# Designing a minibinder against a lactococcin 972 family bacteriocin

The target is a lactococcin 972 family bacteriocin from Lysinibacillus xylanilyticus.

Target sequence: MYALIISVTGSFLIDDTNNNNARAAVKAGGGTWEVIWGLDRHSSEYNHPSKVHRSSAGNWSTNRQSEWEAPGNLAYIWVKTSLWGNTANWNVK

Starting binder sequence: DEILRAQSQKMRGLDRYYRRRAAEGDEEAAEIYRRLYRLLYRFEDAVEDGDDELAYEIFDEFMEVVA

Structure prediction before any mutation:
Amino acid sequence: MYALIISVTGSFLIDDTNNNNARAAVKAGGGTWEVIWGLDRHSSEYNHPSKVHRSSAGNWSTNRQSEWEAPGNLAYIWVKTSLWGNTANWNVK
Amino acid sequence: DEILRAQSQKMRGLDRYYRRRAAEGDEEAAEIYRRLYRLLYRFEDAVEDGDDELAYEIFDEFMEVVA
């Protein structure tokens, strides 16, 4: 018998033509989510105080996911930023 | 592998600390953050490339910046 795992996810189509470095951490899914824009990459940081969680980031060709993290541990993943199709997400188990 | 994960977590914690202090207008933290930022990306690249020895060297440099 398989347990049904329901993940809650938020996704965000990211346009890096604005001041993306000024984006602050936001509440999301009961945790705190932040997308960080660097010179050549972007990353997704997510932490949930009470549930197992992870973060993900993507570009035009690749999507990557962090390991599932225990409550309180920061989930972190990065990818190279592409000209289009950049994404960042979070998941809660 | 476990050593690099622990180093990564420490570097990310310090990166977040200085990033937030810089966003609050702390100019000394902003200067430190700009130096740490490049080292963090070089560390990430080294780990991605499997160059563990380089990653260890970069971690040492990173920790010297934060003293």
């Amino acid at each position: 018998m398989y347990a049904l795992i329901i993940s809650v996810t938020g996704s965000f189509l990211i346009d890096d033509t604005n001041n993306n470095n000024a984006r602050a951490a936001v509440k999301a899914g009961g945790g705190t989510w932040e997308v960080i824009w660097g010179l050549d990459r972007h990353s997704s940081e997510y932490n949930h105080p009470s549930k197992v969680h992870r973060s993900s980031a993507g570009n035009w060709s690749t999507n990557r996911q962090s390991e599932w993290e225990a409550p309180g541990n920061l989930a972190y993943i990065w990818v190279k930023t592409s000209l289009w199709g950049n994404t960042a997400n979070w998941n809660v188990k | 592998d476990e050593i690099l994960r622990a180093q990564s977590q420490k570097m990310r914690g310090l990166d977040r600390y200085y990033r937030r202090r810089a966003a609050e207008g702390d100019e000394e933290a902003a200067e430190i953050y700009r130096r740490l930022y490049r080292l963090l990306y070089r560390f990430e690249d080294a780990v991605e490339d499997g160059d563990d020895e380089l990653a260890y060297e970069i971690f040492d440099e990173f920790m010297e910046v934060v003293a």

All structures and binding outcomes here are in silico predictions, not measurements.

## Step 1: Binder position 19

Isoleucine in place of Arg19 is expected to weaken binding greatly relative to the starting binder, our first reference. On the binder's first helix, Arg19 forms salt bridges with target Glu34 and Glu45 and rests against target Ile36. The variant cannot be placed reliably on the target, probably because a short, uncharged side chain cannot pair with the glutamates. The reference stands.

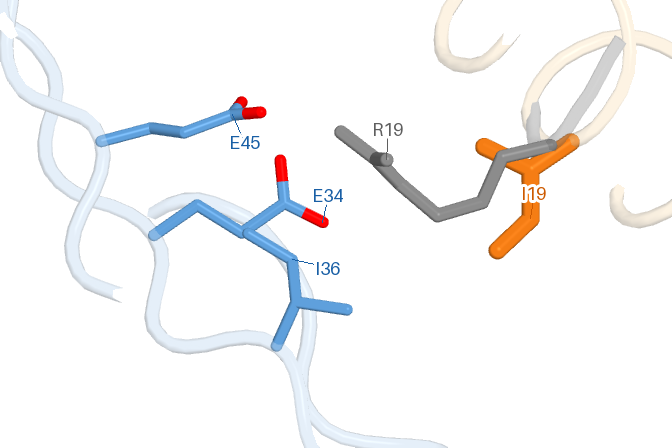
Isoleucine (orange) in place of binder Arg19 (gray), overlaid on the reference pose, with target Glu34, Ile36 and Glu45 (blue). The close-ups each come from a single predicted structure, whose polar contacts are dashed; the discussion ignores those that don't recur across predictions.

## Step 2: Binder positions 5, 7 and 12

Carrying lysine in place of Arg5, methionine in place of Gln7 and isoleucine in place of Arg12, the binder forms a weaker predicted interaction than the reference. All three lie on the first helix. Lys5 makes a salt bridge with target Glu69, which Arg5 only grazes. Position 7 has no consistent contact either way, and Ile12, like arginine, lies against target Tyr76.

The binder shifts, losing the contact between its Tyr41 and target Gly38, while its Asp15 leaves the like-charged target Glu45. No single substitution can be blamed, and none is kept.

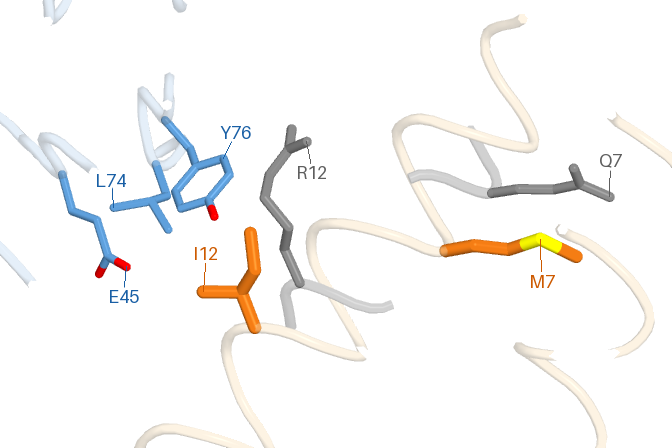
Isoleucine in place of binder Arg12 and methionine in place of Gln7, with target Glu45, Leu74 and Tyr76.

## Step 3: Binder position 41

According to the structural model, phenylalanine in place of Tyr41 sharply decreases binding. On the second helix, Tyr41 lies against target Gly38 and Arg41, with a backbone hydrogen bond to the latter. Phenylalanine lacks only the hydroxyl, yet the variant has no dependable pose, which these contacts do not explain. Tyrosine stays.

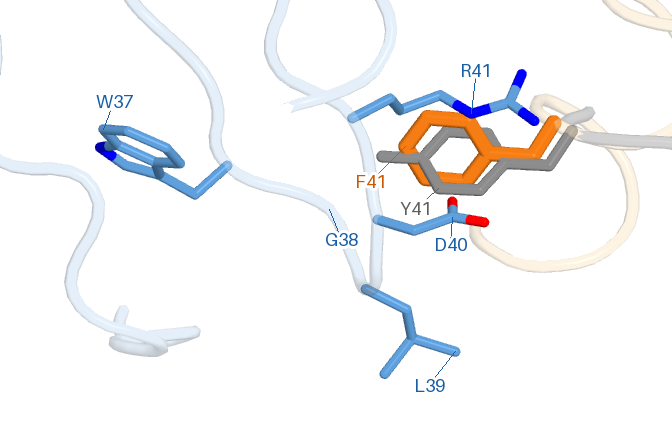
Phenylalanine in place of binder Tyr41, with target Trp37 through Arg41.

## Step 4: Binder positions 20, 44 and 45

Glutamate in place of Arg20, phenylalanine in place of Glu44 and asparagine in place of Asp45 are together expected to weaken binding severely. In the reference, Arg20 pairs with target Glu34, while Glu44 and Asp45 on the second helix pair with target Arg41. The variant's placement is uncertain, plausibly because none of the replacements can sustain those salt bridges. The set is dropped.

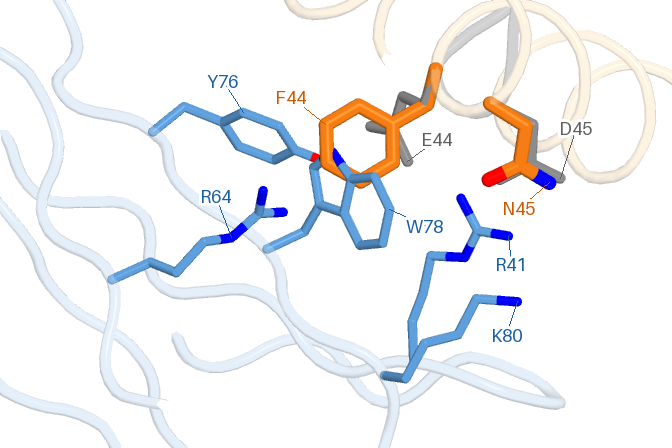
Phenylalanine in place of binder Glu44 and asparagine in place of Asp45, overlaid on the reference pose, with target Arg41, Tyr76 and Trp78.

## Step 5: Binder positions 16, 19 and 20

With phenylalanine in place of Arg16, lysine in place of Arg19 and histidine in place of Arg20, the modelled interaction is far weaker than that of the reference. Between them, these arginines form salt bridges with target Glu34 and Glu45, and Arg16 also touches target Leu74. No convincing complex emerges. Only lysine remains reliably positive, which may be too little for this acidic patch. The arginines stay.

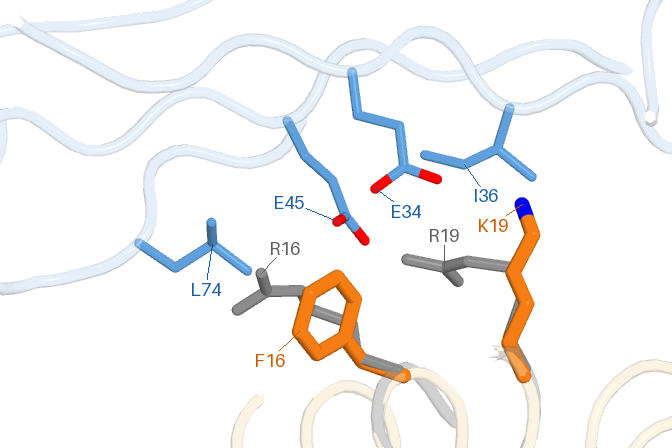
Lysine in place of binder Arg19 and phenylalanine in place of Arg16, overlaid on the reference pose, with target Glu34, Ile36, Glu45 and Leu74.

## Step 6: Binder positions 12, 19 and 37

In the model, isoleucine in place of Arg12, tryptophan in place of Arg19 and isoleucine in place of Tyr37 greatly decrease binding. In the reference, Arg12 touches target Tyr76, and Tyr37 hydrogen-bonds to the backbone of target Leu39. The variant has no trustworthy pose. Step 1 makes the loss of Arg19's salt bridges a likely cause, though it is not isolated here. The reference is unchanged.

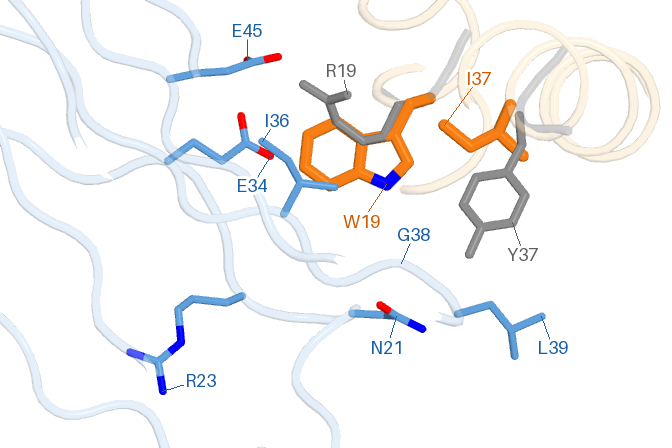
Tryptophan in place of binder Arg19 and isoleucine in place of Tyr37, overlaid on the reference pose, with target Glu34, Ile36, Leu39 and Glu45.

## Step 7: Binder position 44

Arginine in place of Glu44 is expected to weaken binding drastically. Glu44 forms a salt bridge with target Arg41, hydrogen-bonds to target Tyr76, and sits against that tyrosine and target Trp78. Reversing the charge would set one arginine beside another, a likely reason the variant cannot be positioned with confidence. Glutamate stays.

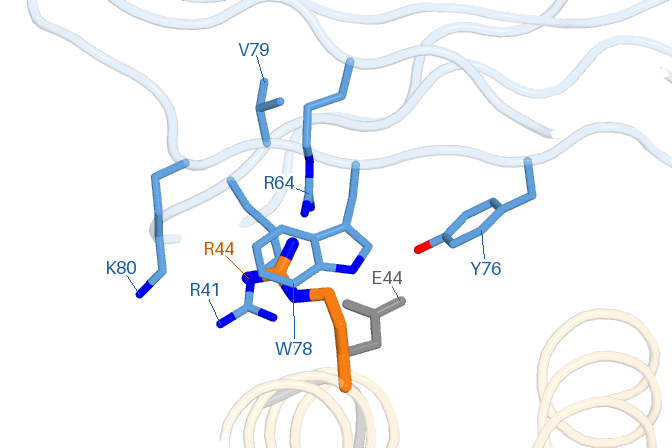
Arginine in place of binder Glu44, overlaid on the reference pose, with target Arg41, Arg64, Tyr76 and Trp78.

## Step 8: Binder positions 33, 41 and 48

Carrying methionine in place of Tyr33, glutamate in place of Tyr41 and aspartate in place of Glu48, the binder has a much weaker predicted interaction than the reference. Tyr33 makes no lasting contact, whereas Glu48, further along the second helix, pairs with target Arg64 and touches target Trp78. The new pose is unresolved. Losing the ring at 41 or shortening the acid at 48 could each contribute. Nothing is carried forward.

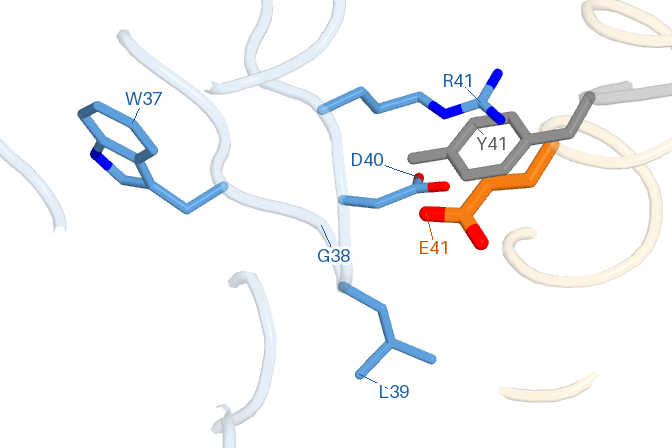
Glutamate in place of binder Tyr41, with target Trp37 through Arg41.

## Step 9: Binder positions 12, 16 and 41

According to the model, lysine in place of Arg12, tryptophan in place of Arg16 and aspartate in place of Tyr41 decrease binding steeply. No reliable arrangement is found. Tryptophan cannot reproduce Arg16's salt bridge with target Glu45, and aspartate offers less surface than tyrosine to target Gly38 and Arg41, so either may be responsible. The reference holds.

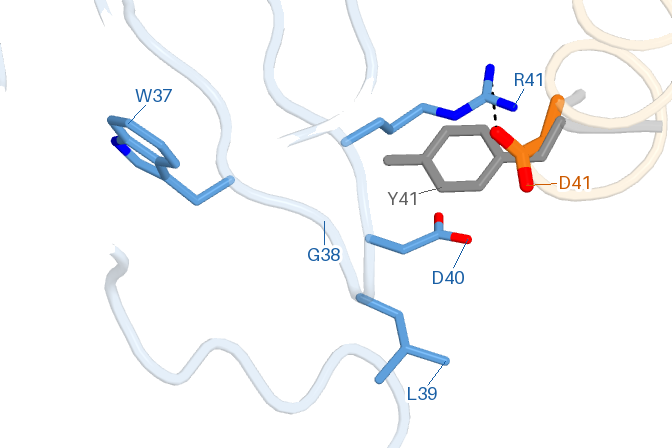
Aspartate in place of binder Tyr41, with target Trp37 through Arg41.

## Step 10: Binder positions 12, 44 and 48

Leucine in place of Arg12, arginine in place of Glu44 and lysine in place of Glu48 are expected to weaken binding greatly. The original glutamates pair with target Arg41 and Arg64, respectively. Positive replacements probably repel this basic patch, consistent with step 7. Without a credible pose, we cannot tell whether leucine keeps the contact with target Tyr76. All three are discarded.

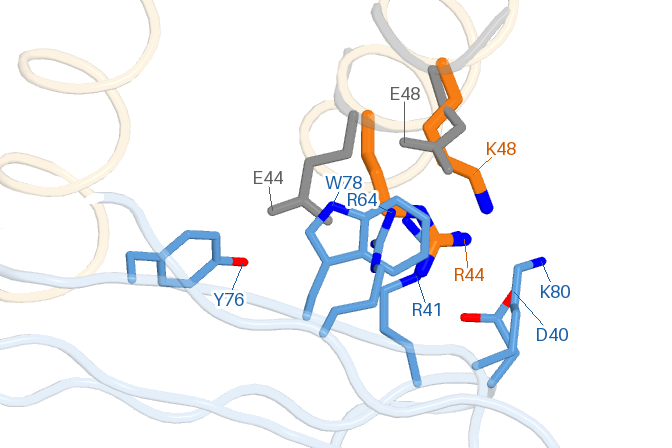
Arginine in place of binder Glu44 and lysine in place of Glu48, overlaid on the reference pose, with target Arg41, Arg64 and Trp78.

## Step 11: Binder position 37

Carrying isoleucine in place of Tyr37, the binder forms a far stronger predicted interaction than the reference. The hydrogen bond from this second-helix position to the backbone of target Leu39 disappears, and Ile37 makes no persistent target contact. Binder Arg16 also stops resting against target Glu45, and binder Asp15 no longer sits near that glutamate.

Reduced repulsion might help, but the same relief accompanies a loss in step 2, so the contacts leave this gain largely unexplained. The variant becomes the reference. Notice that the same substitution is part of the rejected set in step 6: a combination can hide a useful member.

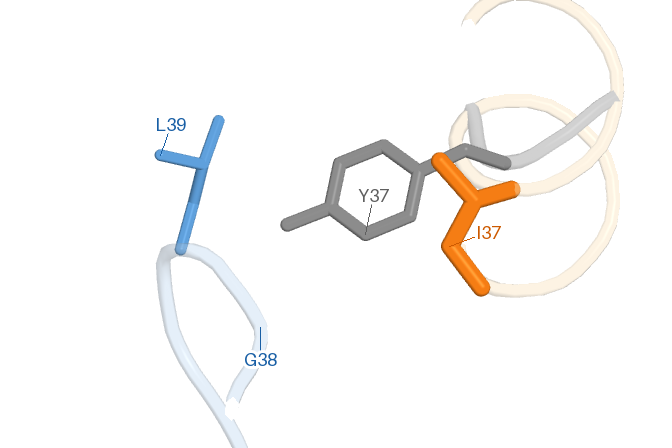
Isoleucine in place of binder Tyr37, with target Gly38 and Leu39.

## Step 12: Binder position 19

In the structural model, tyrosine in place of Arg19 sharply decreases binding. Neutral tyrosine cannot replace the salt bridges to target Glu34 and Glu45, and the pose becomes uncertain. Aliphatic and aromatic replacements both fare badly, suggesting that arginine's charge and reach matter. Arg19 stays.

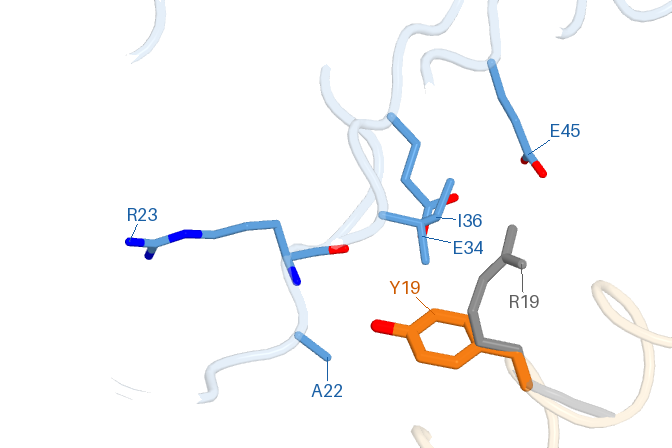
Tyrosine in place of binder Arg19, overlaid on the reference pose, with target Glu34, Ile36 and Glu45.

## Step 13: Binder position 41

Histidine in place of Tyr41 is expected to weaken binding. It keeps the packing and backbone hydrogen bond with target Arg41 but loses target Gly38, and binder Glu44 no longer lies against target Tyr76. The smaller ring may cover this surface less well. Tyrosine is retained.

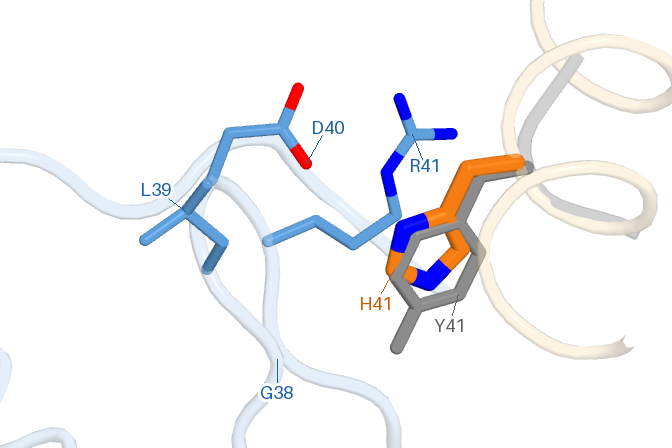
Histidine in place of binder Tyr41, with target Gly38 through Arg41.

## Step 14: Binder positions 12, 13 and 20

With isoleucine in place of Arg12, asparagine in place of Gly13 and tyrosine in place of Arg20, the computed interaction is stronger than that of the reference. Ile12 preserves the contact with target Tyr76. Asn13 just brushes target Leu74, where glycine has no regular contact. Tyr20 trades the salt bridge with target Glu34 for a hydrogen bond and packing against it.

That packing may help while binder Arg19 still balances the charge, but the contributions cannot be separated. All three enter the reference.

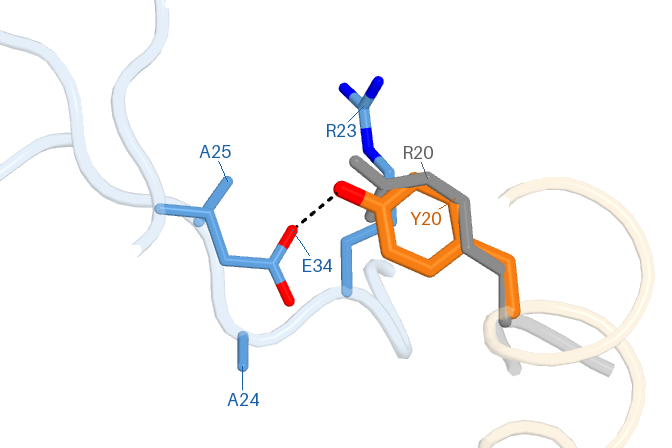
Tyrosine in place of binder Arg20, with target Arg23, Ala25 and Glu34.

## Step 15: Binder position 41

According to the model, glutamate in place of Tyr41 decreases binding. Glutamate still touches target Gly38 and Arg41, adds a salt bridge with the latter, and both touches target Leu39 and hydrogen-bonds to its backbone. However, it lies near the negative target Asp40, and the reference's salt bridge from binder Arg5 to target Glu69 is lost. These costs, with the missing ring, may outweigh the added contacts. Tyrosine stays.

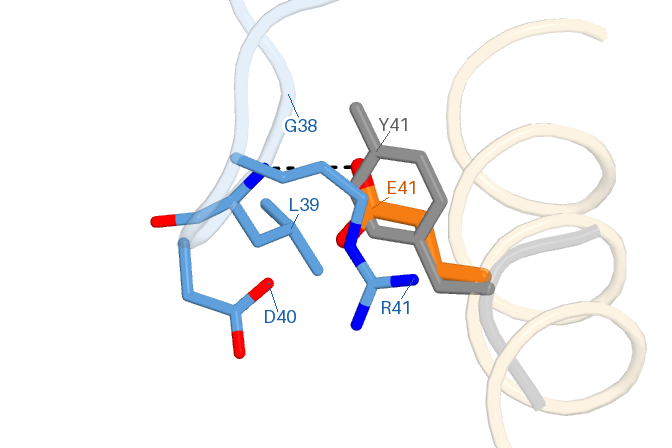
Glutamate in place of binder Tyr41, with target Gly38, Leu39, Asp40 and Arg41.

## Step 16: Binder position 24

Aspartate in place of Glu24 is expected to leave binding about as it is. Neither acid engages the target consistently from this first-helix position, so shortening the side chain probably matters little. The reference keeps glutamate.

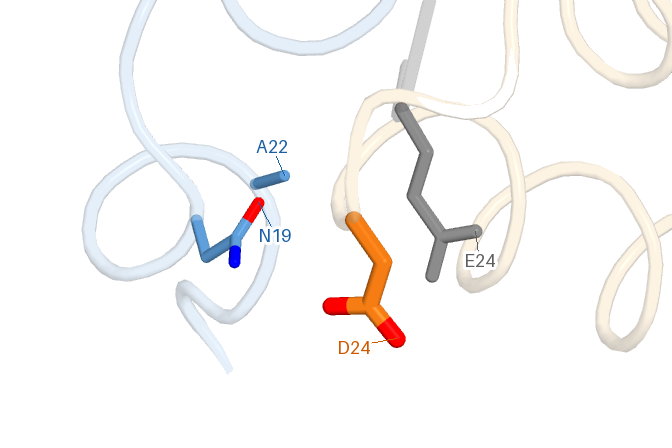
Aspartate in place of binder Glu24, with target Asn19 and Ala22.

## Step 17: Binder positions 12, 20 and 41

Carrying arginine in place of Ile12, arginine in place of Tyr20 and phenylalanine in place of Tyr41, the binder forms a far weaker predicted interaction than the reference. Arg12 still touches target Tyr76, Arg20 regains its salt bridge with target Glu34, and Phe41 keeps tyrosine's contacts.

Elsewhere, binder Arg16 loses its salt bridge with target Glu45 and its contact with target Leu74, and binder Glu44 loses its packing against target Tyr76. These indirect losses may explain the decline. Step 3 casts suspicion on phenylalanine, but the reversions could also contribute. None is kept.

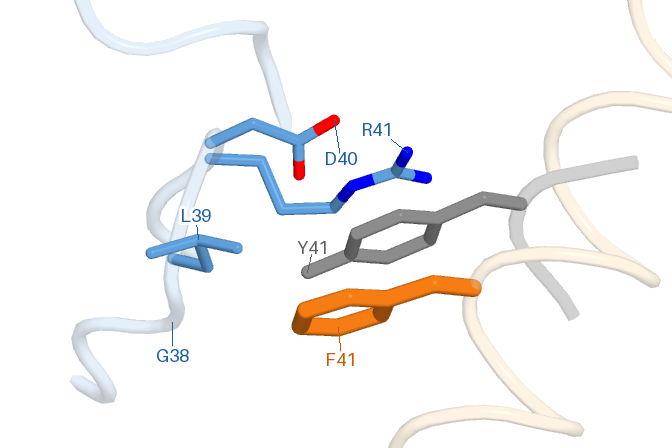
Phenylalanine in place of binder Tyr41, with target Gly38 through Arg41.

## What the target wants from a binder

The best design comes from step 14. It carries Ile12, Asn13, Tyr20 and Ile37, has a confidently modelled interface, and is predicted to bind far better than the start.

Final binder sequence: DEILRAQSQKMINLDRYYRYRAAEGDEEAAEIYRRLIRLLYRFEDAVEDGDDELAYEIFDEFMEVVA

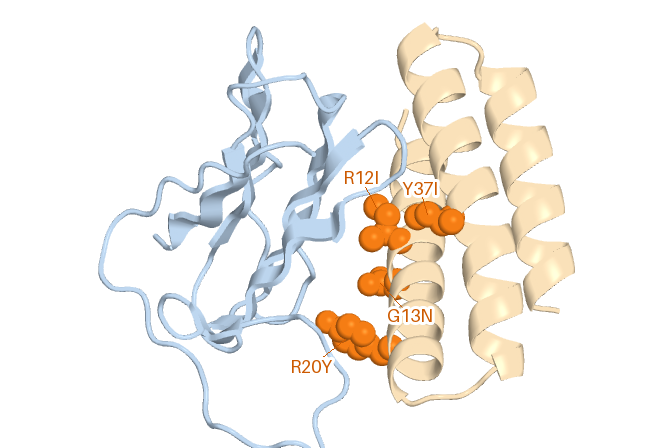
The final complex, with the target pale blue, the binder pale orange and side chains that differ from the start as orange spheres.

The predictions favor two oppositely charged patches on the binder. On the first helix, Arg16 and Arg19 meet target Glu34 and Glu45 while resting against target Leu74 and Ile36, respectively. On the second, Glu44, Asp45 and Glu48 meet target Arg41 and Arg64, with the glutamates also lying against target Trp78. Single substitutions support Arg19 and Glu44, while evidence for the others comes from contacts and combinations.

The predictions also favor tyrosine at binder position 41, against target Gly38 and Arg41, and isoleucine over tyrosine at 37, although it makes no lasting target contact. Binder Ile12 against target Tyr76 and binder Tyr20 against target Glu34 are favored as a set with Asn13. The changes to avoid, by these predictions, are an uncharged side chain at binder position 19, positive charge facing the target's arginines, and replacement of Tyr41, even by a close relative.